# Designing a minibinder against a MarR family regulator

The target is a MarR family transcriptional regulator from Eubacteriales, and the sequence used here may be just one domain of it.

Target sequence: MEIIDTLNLIRSTSLLRKNYANFVNKSLSNSDITLSEFAYLKEVVNCDGVAQDELIRNLSIDKAAATRIAQSLEKKEIIRRVRNKNNKRFFNVFLTDEGHKYADFIKQTLNDFYKVLNNEVSSSDMKTFMTIFKKINGSFEE

Starting minibinder, 85 residues: MYEELEKSQREFFEETAEEAKGGSPEEKNRAELIILIAVVQVIDEQRKKVFSDPDADKKEYQEFFKFEQNIIDLGIEFVKKIEKQ

The site is mostly helical. It follows the target's N-terminal helix from I3 to N25, with nonpolar residues early on and the basic R11, R17 and K18 further along. It also takes in target T34 to E37 and a patch running from L59 to S72. The binder meets it with its second and third helices and the loop between them.

All structures and outcomes here are computational predictions, with no experimental check. Each trial is compared with the parent sequence, meaning the best design up to that point.

## The binder's outer surface and the target's N-terminal helix

Trial 1 makes E11A, and the ranking holds about level. This position, on the binder's first helix, has no lasting contact with the target as either glutamate or alanine, so the interface has little to lose. The parent sequence keeps E11.

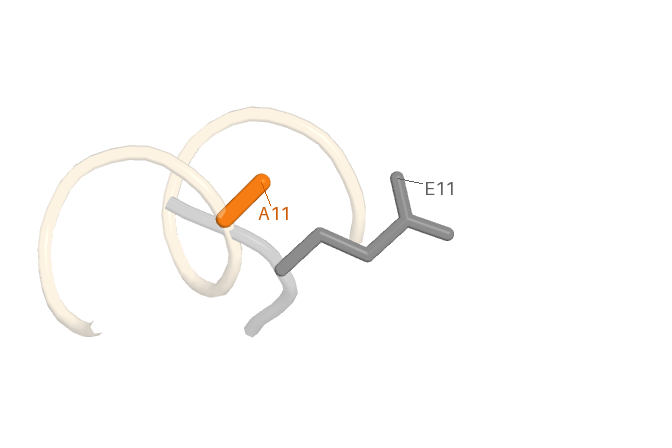
E11A, with no target residue near enough to draw; close-ups show the old side chain in gray, the new one in orange and target residues in blue. These views use one predicted model apiece and draw its polar contacts as dashes; only those that persist from model to model count as bonds in the text.

Trial 2 combines L36Q, Q62L and E83I, and ranks far lower. In the parent sequence, L36 on the second helix rests against target I3, T6 and L7. On the third helix, Q62 grazes target N22, and E83 hydrogen-bonds to the backbone of target M1. The variant cannot be placed reliably, so its contacts are unknown. A polar amide in that largely nonpolar patch is a plausible cause, though the three mutations cannot be separated.

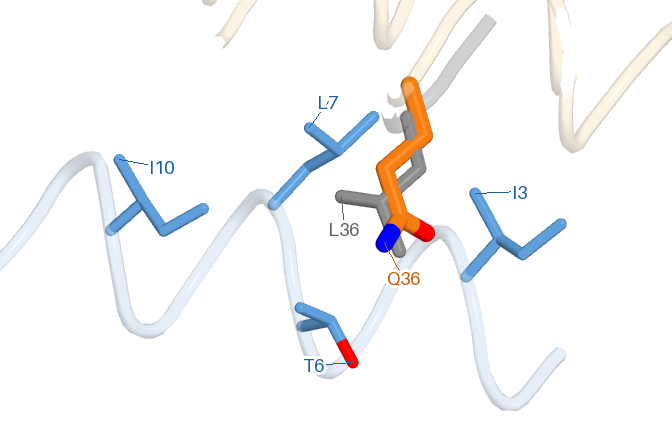
L36Q beside target I3, T6, L7 and I10.

In trial 3, E32F, E68L and Q69Y together rank lower. Binder E68 and Q69 both hydrogen-bond to target S14. L68 still touches that serine but cannot bond to it, while Y69 lies against target R11 and K18 instead. F32 adds target M1 to its contact with I3, but binder L36 loses I3. The new contacts apparently do not make up for those lost.

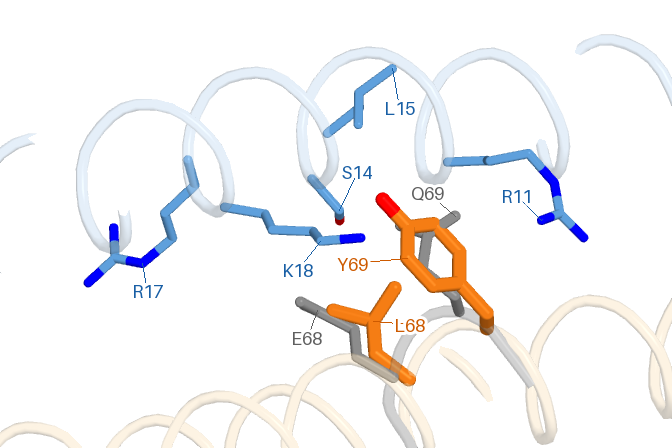
Q69Y and E68L with target R11, S14, L15, R17 and K18.

Trial 4 brings N29Q, L33E and E83N, and the design ranks higher. Binder position 29 only brushes target I3 before and after, E33 sits against I3 as the leucine did, and N83 gives up the hydrogen bond to target M1. Nearby, binder I76 gains target I4 and V79 gains target L7, while Q69 loses target L15. A closer nonpolar fit may explain the gain, but no single mutation can take the credit. All three enter the parent sequence.

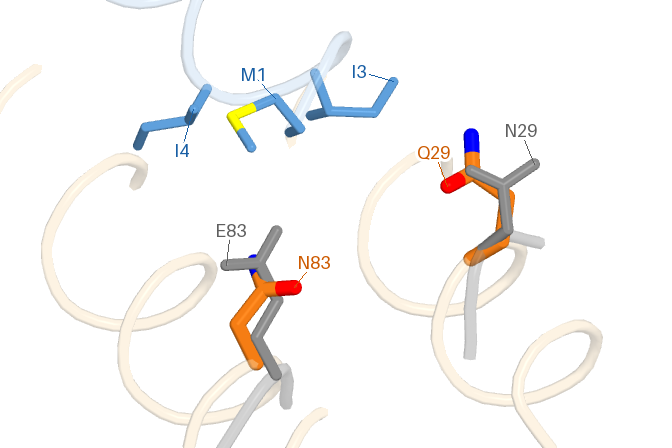
E83N and N29Q near target M1, I3 and I4.

Trial 5, with V40H, D73H and I76V, ranks far lower. Binder D73 forms a salt bridge with target R11, which a mostly neutral histidine does not replace. V76, one carbon shorter than isoleucine, keeps target L7 but loses I4, and H40 loses the valine's faint touch on target I10. Losing charge pairing and nonpolar contact together probably accounts for the drop.

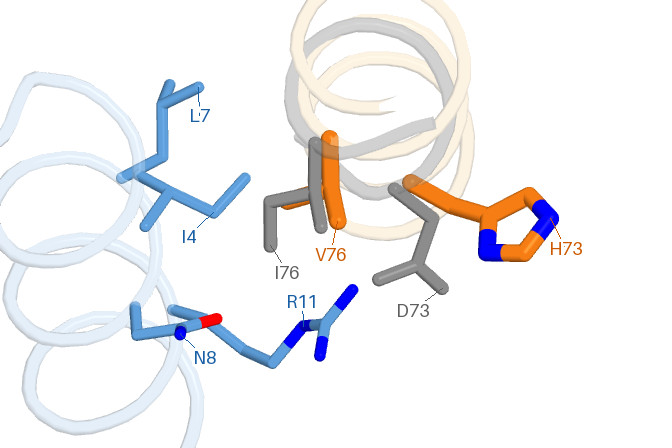
I76V and D73H with target I4, L7, N8 and R11.

## The middle of the interface and its edges

Trial 6 tries V39N, Y61R and E68L. It ranks far lower, and no dependable binding arrangement emerges. In the parent sequence, V39 meets target L7, Y61 meets target L35, and E68 hydrogen-bonds to target S14. Each replacement looks poorly matched: an amide and a positive charge for two leucine partners, and a hydrocarbon for a hydroxyl partner.

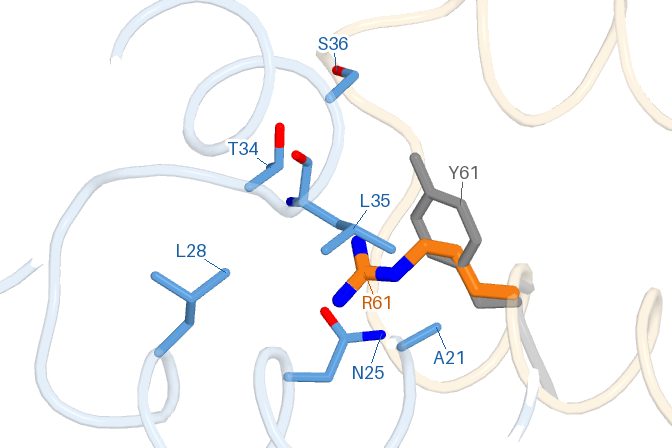
Y61R, with the variant overlaid on the earlier design's pose, near target A21, N25, L28, T34, L35 and S36.

The mutations of trial 7, L36Y, D53S and F65Y, rank lower. The bulkier Y36 touches target T6, L7 and I10 but no longer I3. Binder E32, I76 and V79 also lose contacts with target I3, I4 and L7, respectively. S53 keeps the loop's backbone hydrogen bond to target S36, and Y65 keeps target R17, K18 and A21. This pattern suggests trouble around position 36, without proving it.

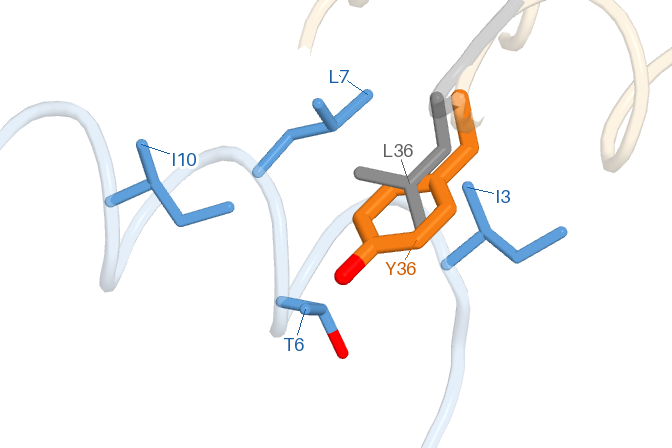
L36Y against target I3, T6, L7 and I10.

Trial 8 tests E32A alone, with essentially no change in rank. Alanine still reaches target I3, so the glutamate's charge seems dispensable. Binder I76 and K80 lose target I4 at no evident cost. E32 stays.

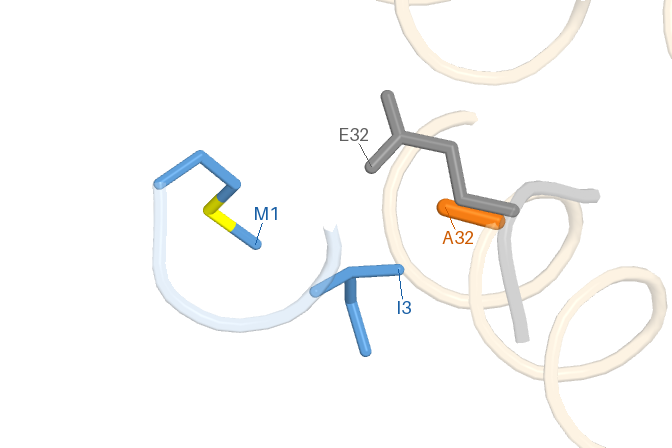
E32A next to target M1 and I3.

With Y61W, F65Q and E68S, trial 9 ranks far lower. W61 still meets target L35. However, the F65 ring spans target R17, K18 and A21, whereas glutamine reaches only K18, and the short S68 loses the hydrogen bond to target S14. The binder's loop also shifts: D53 loses target S36, and P54 loses target R68 and I69. New contacts from binder R47 and F51 apparently fail to compensate.

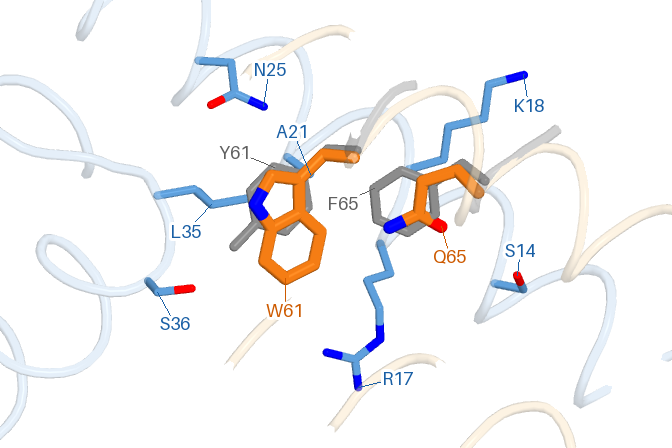
F65Q and Y61W with target S14, R17, K18, A21, N25, L35 and S36.

Trial 10 introduces R47Y, D53E and I72H, and ranks lower. Much of it looks attractive. Y47 replaces a positive charge near target R17 with a ring that touches it, E53 adds a salt bridge to target R68, and H72 keeps target I10 and R11 while hydrogen-bonding to S14. The cost may lie in burying a polar histidine, or in binder F65 losing target R17. The contacts do not settle it.

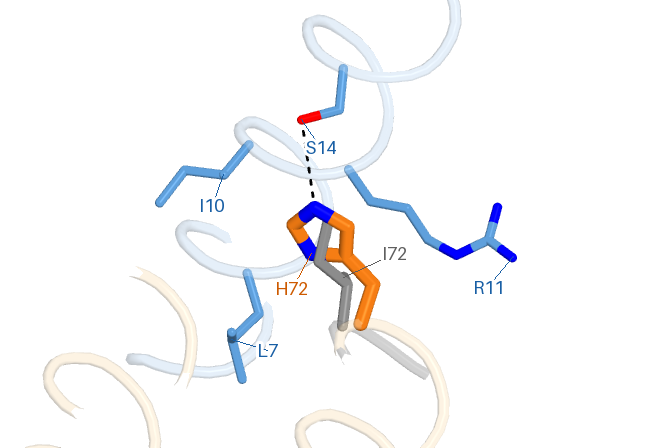
I72H among target L7, I10, R11 and S14.

Trial 11 makes A56I, Q62W and Q69R, and the result ranks lower. In the loop, I56 loses the alanine's slight contact with target T34, while W62 makes fuller contact with target N22. R69 gives up the hydrogen bond to target S14 and brings a positive charge close to target R11. As in trial 3, the lost bond is a suspect, though other mutations accompany it both times.

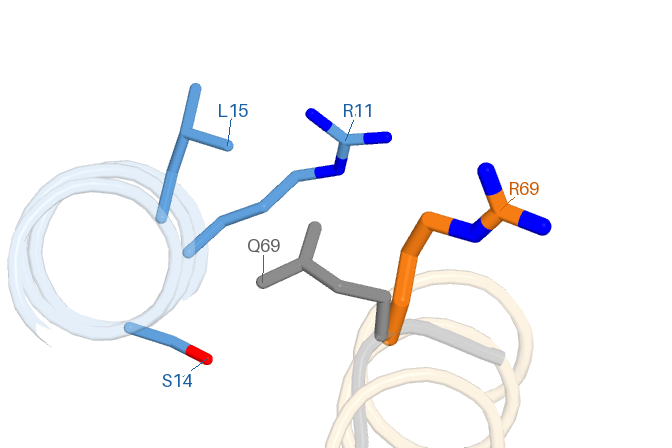
Q69R near target R11, S14 and L15.

In trial 12, F65H by itself ranks lower. Histidine keeps target K18 but loses R17 and A21. Binder D53 also loses its backbone bond to target S36, although Q69 regains target L15. Arginine and lysine have long hydrocarbon stems, and a large nonpolar ring probably covers these and the alanine better than a smaller, polar one. The glutamine of trial 9 fits this reading.

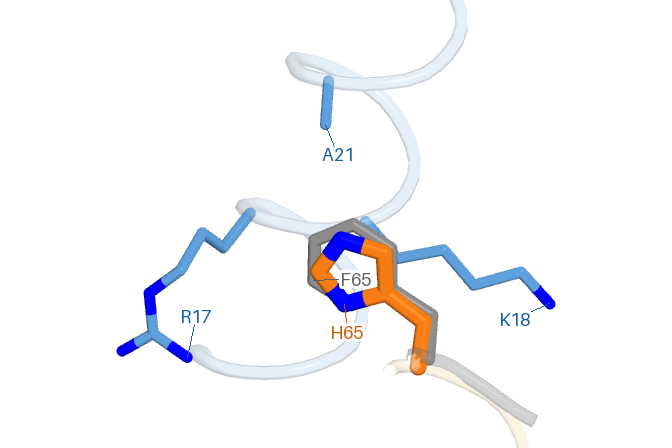
F65H facing target R17, K18 and A21.

Trial 13 shortens a side chain with V79A and ranks about the same. Valine touches target I3, I4 and L7, and alanine only I4, while binder I76 loses I4. This end of the third helix seems to tolerate thinner contact. The parent sequence retains V79.

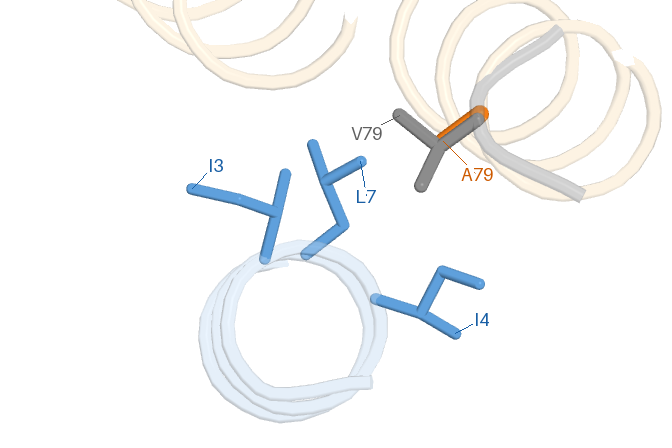
V79A with target I3, I4 and L7.

## The approach to the loop and the flanking helices

Trial 14 makes S52G, which ranks higher. At the end of the binder's second helix, serine rests against target A65, whereas glycine lightly skims target I61, A65, R68 and I69. Binder R47 no longer sits close to the like-charged target R17 and instead hydrogen-bonds to the backbone of target S60. Glycine's small size and flexible backbone may let this region settle more comfortably. G52 joins the parent sequence.

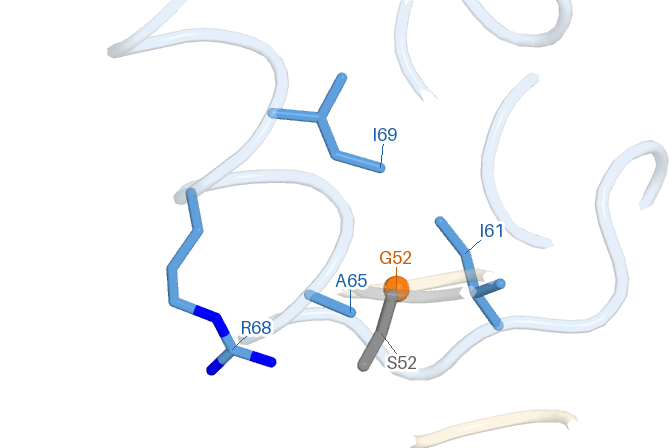
S52G beside target I61, A65, R68 and I69.

F78Y, in trial 15, leaves the ranking about where it was. Neither ring at this third-helix position makes sustained contact with the target, so the added hydroxyl has no partner there. F78 is kept.

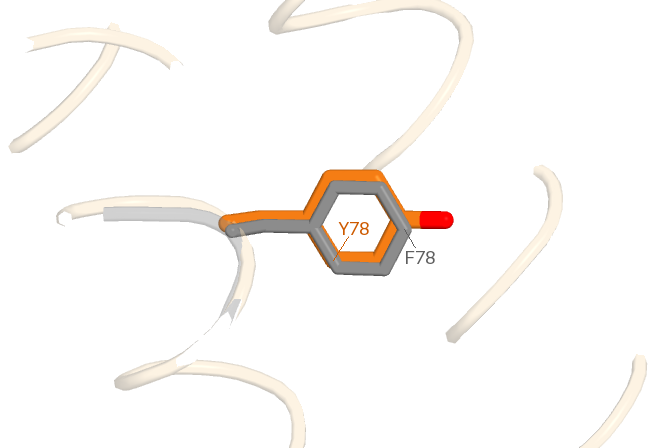
F78Y, with no target residue close enough to show.

Trial 16 applies E32A to the current parent sequence and again ranks about level. Alanine keeps the contact with target I3, and binder G52 gains a backbone hydrogen bond to target R68 without evident benefit. The mutation is not carried forward.

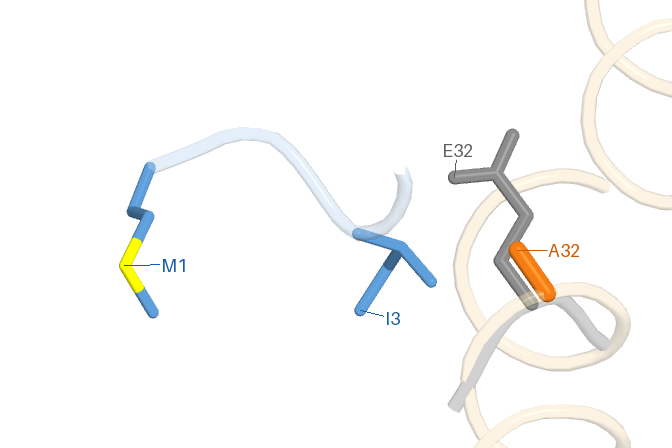
E32A alongside target M1 and I3.

Trial 17 combines Q62H, F65Y and V79N, and ranks far lower. H62 loses a marginal contact with target N22, and Y65 keeps target R17, K18 and A21. N79 holds target L7 but loses I3 and I4, and binder K80 loses I4 too. Since alanine is tolerated at 79, asparagine's polarity is a likelier problem than lost contact alone. The tyrosine's hydroxyl may also contribute, as both variants carrying F65Y rank lower.

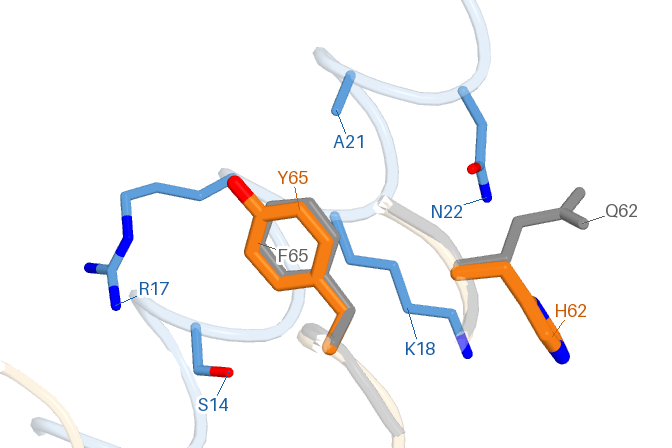
F65Y and Q62H with target S14, R17, K18, A21 and N22.

## What the target wants

The best design comes from trial 14 and carries N29Q, L33E, S52G and E83N. It ranks far higher than the starting design, and its interface is predicted with confidence.

Final sequence: MYEELEKSQREFFEETAEEAKGGSPEEKQRAEEIILIAVVQVIDEQRKKVFGDPDADKKEYQEFFKFEQNIIDLGIEFVKKINKQ

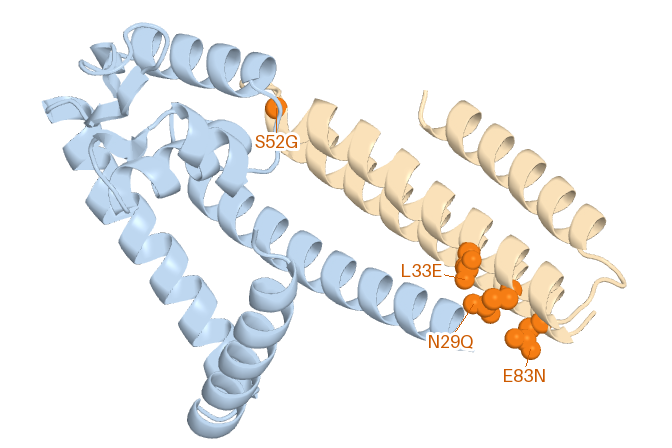
The whole final complex, with the target in pale blue, the binder in pale orange and side chains that differ from the start as orange spheres.

The predictions favor aliphatic side chains at binder L36, V39, I72 and I76, covering the target's N-terminal helix around I3, I4, L7 and I10. Further along, they favor polar partners: D73 for target R11, and E68 and Q69 for target S14, with E68 also pairing with target R17 in the final design. Binder Y61 supplies a ring against target L35. These preferences come from combined mutations, so they remain tentative.

The firmest evidence comes from single mutations, which favor phenylalanine over histidine at binder position 65 and glycine over serine at 52. Beside that glycine, the D53 backbone holds target S36, and P54 fits against target R68, I69 and S72. Binder positions 11, 32 and 79 tolerate alanine, and 78 tolerates tyrosine.

The predictions argue against polar or oversized side chains in the nonpolar patch, a smaller polar residue at binder 65, giving up the bonds to target R11 and S14, and placing positive charge beside the target's arginines.